Shaping a minibinder around a target tryptophan

A tryptophan on a strand of the target offers a broad aromatic surface, with loops and open backbone groups beside it. The target is a restriction endonuclease domain-containing protein from a Dehalococcoidia bacterium, possibly just one domain of it.

Target sequence: MPVKELRDQRHTGTVAEIAQSRFPYPSEDHPELETLLNDPEPSMSVGEWEGEPLYPDIVVVRRPGQWLEFMAQVETADTMTDEQAEKKWLPFSKMGELLLYVPAGQVQQAKRLCRKHGINYKGIRTWRYRPVWGLTIAEA

Starting binder, 86 residues: NLWKRFFSPEDIAFIRHNFRGDKRYLRITFQAISDMAKGRASKASQEMNQVLFRLPPKLKDEIIAALQRAAARVMAAKRRRRARRQ

Structure prediction before any mutation:
Amino acid sequence: MPVKELRDQRHTGTVAEIAQSRFPYPSEDHPELETLLNDPEPSMSVGEWEGEPLYPDIVVVRRPGQWLEFMAQVETADTMTDEQAEKKWLPFSKMGELLLYVPAGQVQQAKRLCRKHGINYKGIRTWRYRPVWGLTIAEA
Amino acid sequence: NLWKRFFSPEDIAFIRHNFRGDKRYLRITFQAISDMAKGRASKASQEMNQVLFRLPPKLKDEIIAALQRAAARVMAAKRRRRARRQ
Repeated sequence: MPVKELRDQRHTGTVAEIAQSRFPYPSEDHPELETLLNDPEPSMSVGEWEGEPLYPDIVVVRRPGQWLEFMAQVETADTMTDEQAEKKWLPFSKMGELLLYVPAGQVQQAKRLCRKHGINYKGIRTWRYRPVWGLTIAEA
Repeated sequence: NLWKRFFSPEDIAFIRHNFRGDKRYLRITFQAISDMAKGRASKASQEMNQVLFRLPPKLKDEIIAALQRAAARVMAAKRRRRARRQ
């Protein structure tokens, strides 16, 4: 099986699990919110940057309507790069509040990339898959 | 004038005050409400979200509430048209 296809499936699954765990909207406590996913398929752009639509992995909106509350972007070890920060994190952060979900052990790299590229973020969280327990998420 | 059809007088006064009459935001507001009433995200809604992001949170919440009231009136007008056809 191609390595890229395995990585894409893992990213899609991780996005879905983070959304289910942290942003299960609408919910009883937050009937006014809705969680939309842009992986595996785009569903809601948050804006345009240099003529291109922007699709953060997870978008939380307030309803009725689709009024942006915040965005979350899920990274893997191979995407913790200057290119990702410049081409995605920076533009996303200009459209609204951005949460970064980065692999365990990558918080300092995420902070360094944000500092280098002038990126204002709402917060950074870590994720990892643990044997037996599955996906775990920690605040940075 | 579309303002009177979908916004209360109080909401009109509030929006005019906070946008200071910038008609580009008013046009984007009407287009966003129309598209949202159809259940679709739109470029105008995205542009309005960017404007709202740069506002103080309390003002953002109040403008969203006014837009939601207007969208409810659009939906009610659509329901009345459908009922007349049946």

Helices 3, 4 and 5 of the binder gather around this tryptophan, W67. Each design below is made from and compared with the parent sequence, meaning the best so far. All structures and outcomes are computed predictions, not measurements.

1. Binder Q68, on helix 5, rests against target P64 and hydrogen-bonds to its backbone. What does Q68Y do to affinity? Prediction: It reduces it sharply. No reliable binding arrangement emerges, possibly because a rigid ring cannot reproduce glutamine's bond to the target loop.

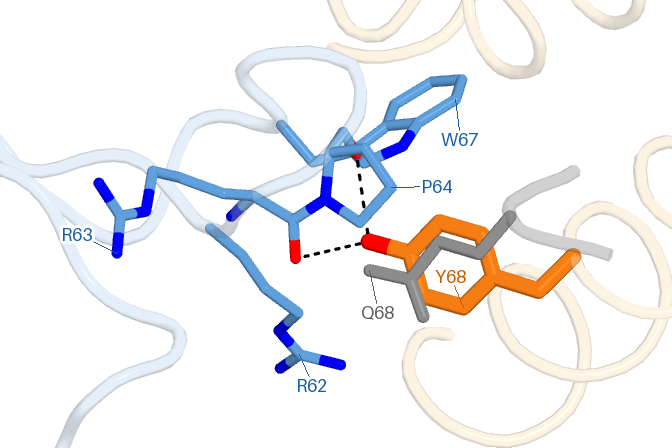
Q68Y is shown with the old side chain in gray, the new one in orange, and target R62, R63, P64 and W67 in blue. The close-ups each come from a single predicted structure, whose polar contacts are dashed; the text goes by what most predictions agree on, which may be fewer bonds.

2. Binder A32 on helix 3 and M48 on helix 4 both touch target W67. Is A32L with M48Y a gain, a loss or neutral for binding? Prediction: A large loss. The binder cannot be placed with confidence. Two larger side chains may crowd the tryptophan, though neither can be blamed individually.

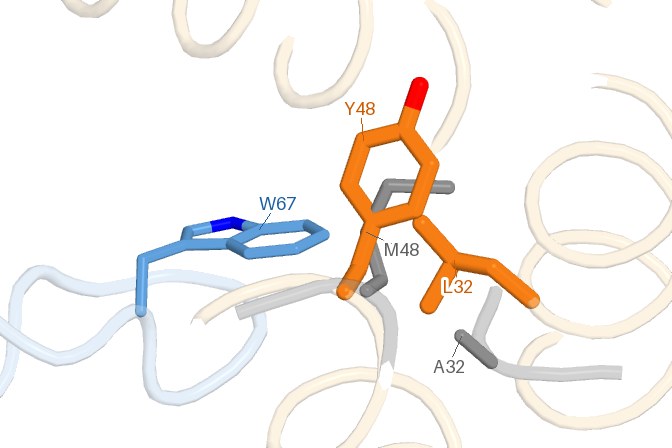
M48Y and A32L are shown beside target W67.

3. Binder N49, on helix 4, hydrogen-bonds to the backbone of target Q66 and L68 and lies against W67 and L68. True or false: N49L favors binding? Prediction: False; it strongly disfavors it. The complex becomes uncertain. Leucine is similar in size but has no side-chain amide, so it probably leaves those backbone groups without a partner.

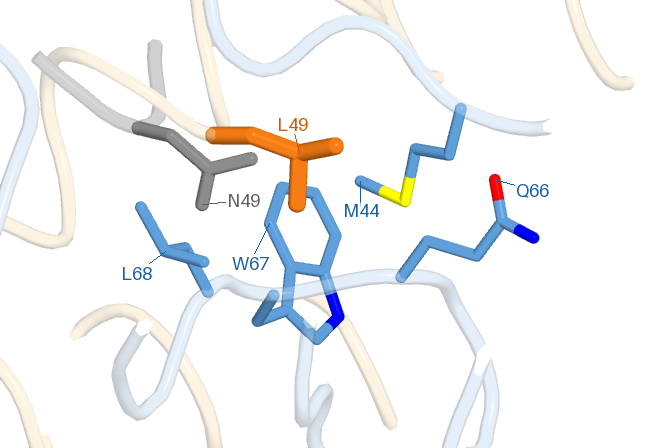
N49L is overlaid on the parent's pose, with target M44, Q66, W67 and L68.

4. Return to binder Q68 and its bond to the backbone of target P64. How does affinity respond to Q68H? Prediction: It falls steeply. No dependable pose results. Histidine can form hydrogen bonds, as tyrosine can, so glutamine's reach and flexibility may matter more than polarity alone.

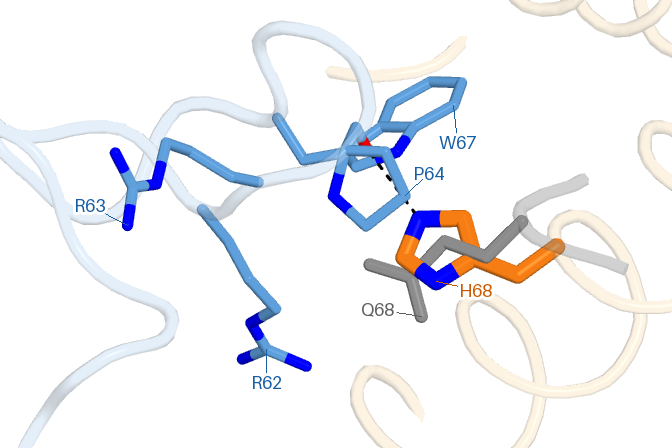
Q68H is shown with target R62, R63, P64 and W67.

5. N49W puts an indole where the binder's asparagine bonds to the backbone of target Q66 and L68. Gain, loss or neutral? Prediction: A large loss. The binder has no convincing placement. Taken with the leucine result, this suggests that hydrophobic surface cannot stand in for a compact amide here.

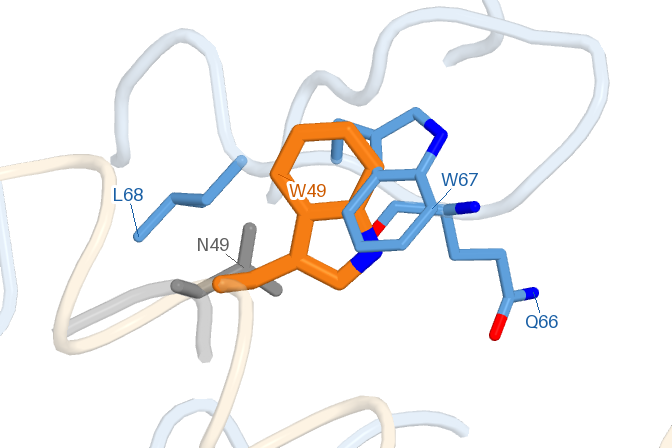
N49W is overlaid on the parent's pose, with target Q66, W67 and L68.

6. Binder M48 lies against target W67. True or false: the branched replacement M48I improves binding? Prediction: False; binding is about the same. Isoleucine still meets W67, so either aliphatic side chain seems adequate. Elsewhere, binder Q46 loses its bond to the backbone of target S45. The starting design remains the parent sequence.

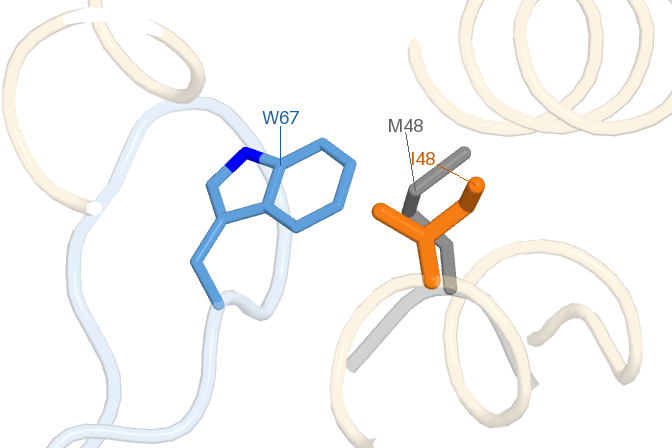
M48I is shown beside target W67.

7. Binder A32 meets target W67 with only a methyl group for a side chain. What does A32V do to affinity? Prediction: It raises it. Valine keeps the contact and probably fills the space beside the ring more completely. A32V enters the parent sequence.

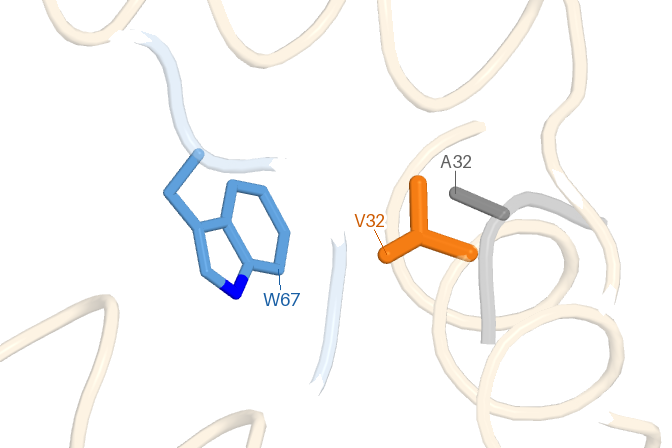
A32V is shown beside target W67.

8. Binder M75, on helix 5, makes no consistent contact with the target. Would you label M75E a gain, a loss or neutral? Prediction: A gain. Glutamate makes no consistent contact either, and binder L52 eases away from target W67, so the contacts do not explain the result. M75E is carried forward.

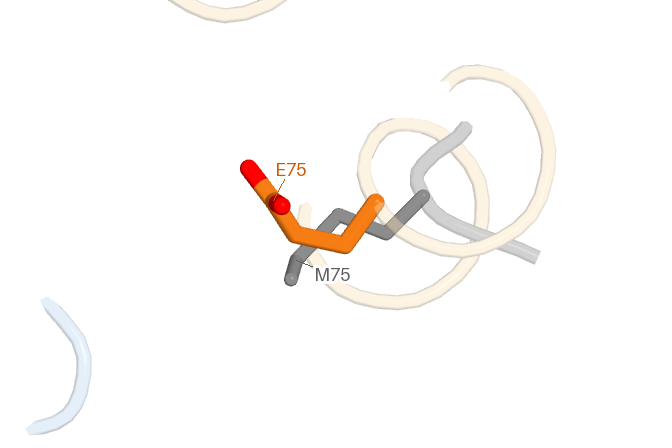
M75E is shown with no target residue close enough to draw.

9. Binder M36 on helix 3 and L52 on helix 4 now only graze target W67. True or false: M36Q with L52F favors binding? Prediction: False; the pair strongly disfavors it. No trustworthy complex emerges. Added polarity at 36, a changed shape at 52, or both may disturb the tryptophan's nonpolar surroundings.

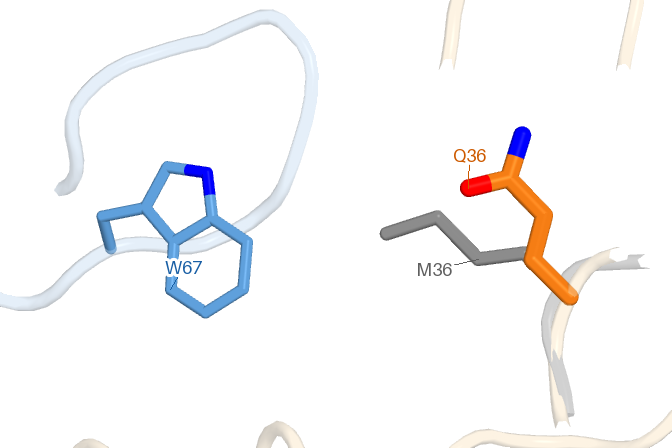
M36Q is overlaid on the parent's pose, beside target W67.

10. L52I moves the branch point of a binder side chain that just brushes target W67. What happens to affinity? Prediction: It drops sharply. Isoleucine has no stable target contact, but losing so faint a touch hardly explains the drop. Branching next to the backbone may upset the packing of the binder's own helices.

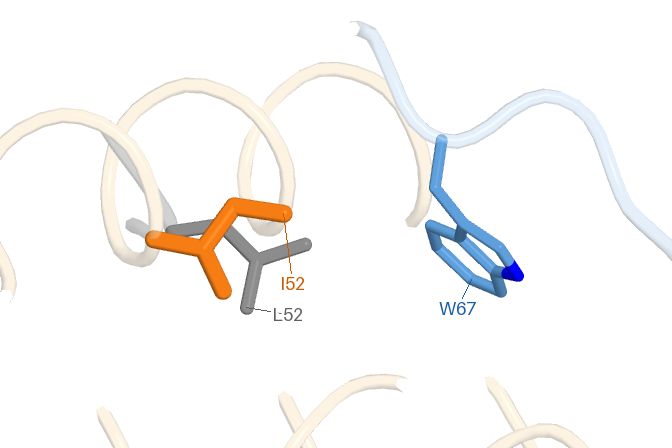
L52I is shown with target W67.

11. Binder V32 sits against target W67, and binder Q50, on helix 4, against target M95. Is V32W with Q50H a gain, a loss or neutral? Prediction: A large loss. The binder's position becomes unreliable. Tryptophan may overfill a space that suits valine, although the histidine could also be responsible.

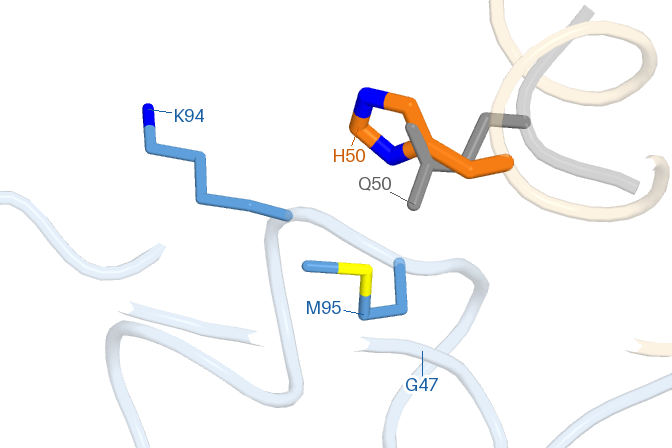
Q50H is shown with target G47, K94 and M95.

12. Binder L52 skims target W67, while binder L67, on helix 5, presses against it. True or false: L52V with L67V strengthens binding? Prediction: False; it weakens it greatly. No well-defined pose results. Shorter, beta-branched side chains may leave gaps or destabilize the helices, but their effects cannot be separated.

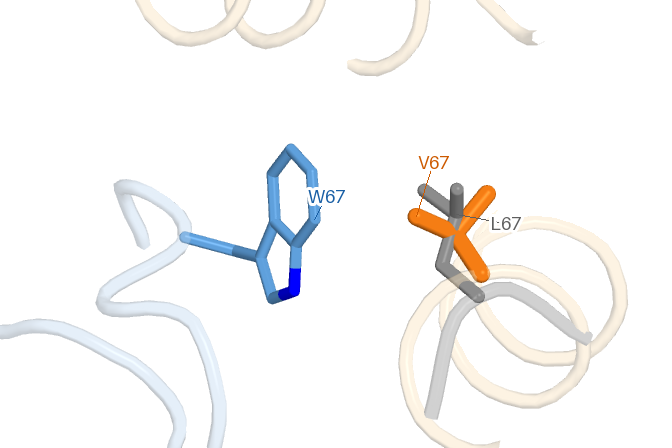
Binder L67V is shown beside target W67.

13. Binder S42, on helix 4, has no lasting target contact, while binder I64, on helix 5, touches target R62 and W67. What do S42E and I64L together do to affinity? Prediction: They raise it. L64 keeps both contacts, and E42 lightly touches target S45 and Q66. Binder M36 now meets target G65, and binder S45 contacts and hydrogen-bonds to target Q66. Meanwhile, binder D61 loses its salt bridge to target R62, and binder K60 and Q68 lose their bonds to the backbone of target L68 and P64, respectively. The binder may be settling into a better overall fit, though neither replacement earns the credit alone. Both join the parent sequence.

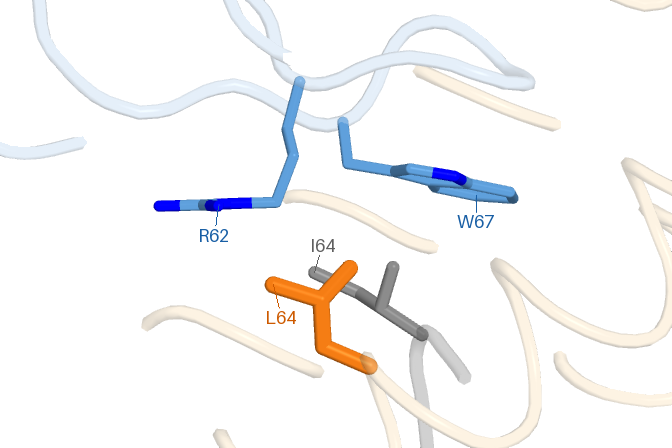
I64L is shown with target R62 and W67.

14. Binder L64 lies against target R62 and W67, and binder A72, further along helix 5, just reaches target P64. Is L64Q with A72S a gain, a loss or neutral? Prediction: A large loss. The complex is poorly defined. Both replacements add polarity, and burying an amide against the tryptophan is one plausible cost.

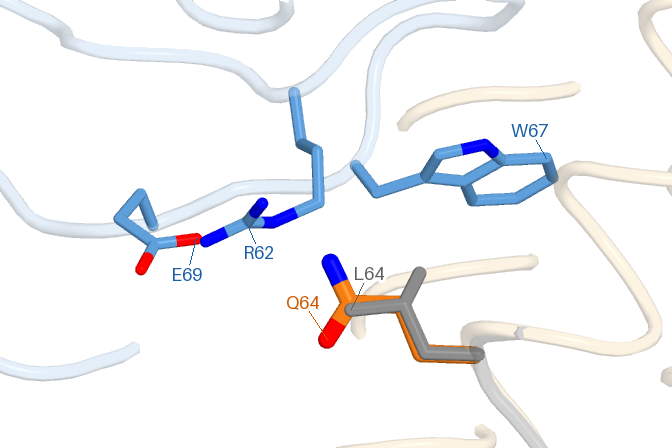
L64Q is overlaid on the parent's pose, with target R62, W67 and E69.

15. On binder helix 4, A41 grazes target Q66 and M48 rests on target W67. True or false: A41Y with M48W favors binding? Prediction: False; it strongly disfavors it. No credible placement emerges. Either ring could crowd the interface. This echoes the design containing M48Y, but neither design isolates position 48.

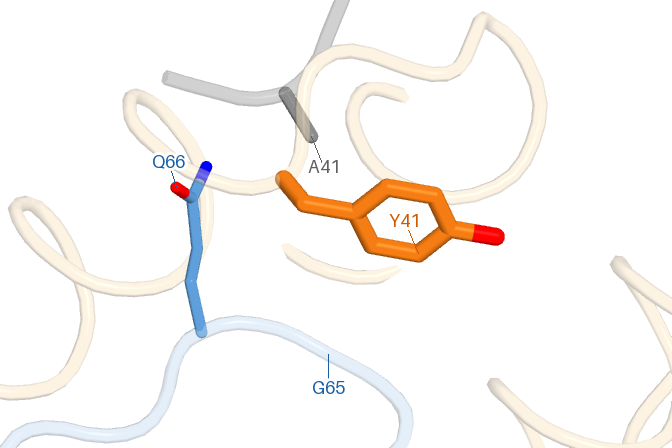
A41Y is overlaid on the parent's pose, with target G65 and Q66.

16. Binder L52 lightly touches target W67, while binder Q68 now contacts target R62 and P64 and bonds to the backbone of R63. How does L52R with Q68N change affinity? Prediction: It reduces it greatly. The pose is again uncertain. Arginine may bring charge into a nonpolar region, asparagine may fall short of the loop, or both.

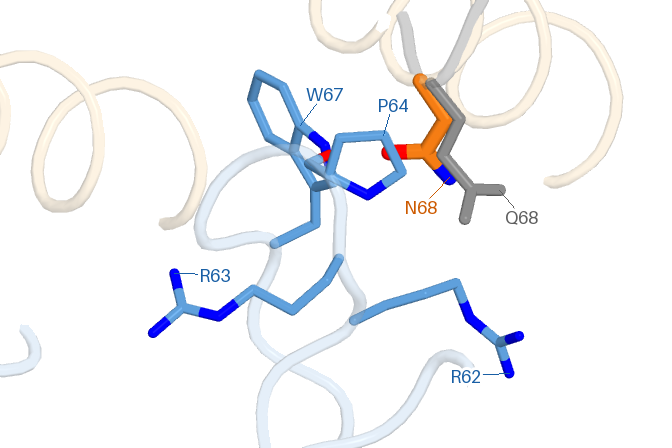
Q68N is shown with target R62, R63, P64 and W67.

The best design overall is design 13, which carries A32V, S42E, I64L and M75E. It is predicted to bind far better than the starting design, with a confidently modelled interface.

Final sequence: NLWKRFFSPEDIAFIRHNFRGDKRYLRITFQVISDMAKGRAEKASQEMNQVLFRLPPKLKDEILAALQRAAARVEAAKRRRRARRQ

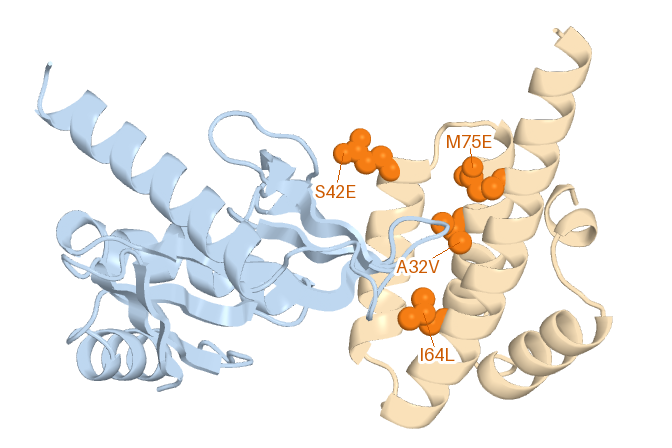
The final complex shows the target in pale blue and the binder in pale orange, with side chains that differ from the start as orange spheres.

What, then, does this target want? The predictions favor medium-sized aliphatic side chains around target W67, supplied by binder V32, M36, M48, L64 and L67. Valine does better than alanine at 32, and isoleucine is tolerated at 48. Leucine is best kept at 52, despite its marginal contact.

Beside this hydrophobic cluster, the predictions favor amides that reach the target's backbone: binder N49 for target Q66 and L68, and binder Q68 for the loop at R63 and P64. Around the rim of the final model, binder S45 and Q46 hydrogen-bond to target Q66 and S45, respectively, and binder K43 forms a salt bridge with target E48. Binder F53 covers target K94 through E97, with binder Q50 against M95. None of these rim positions is tested alone. Glutamate at binder position 75 is favored for reasons the contacts do not reveal.

The clearest predicted penalties come from replacing binder N49 with leucine or tryptophan, Q68 with tyrosine or histidine, or L52 with isoleucine. The paired replacements also argue, less directly, against large rings or polar groups around the target's tryptophan.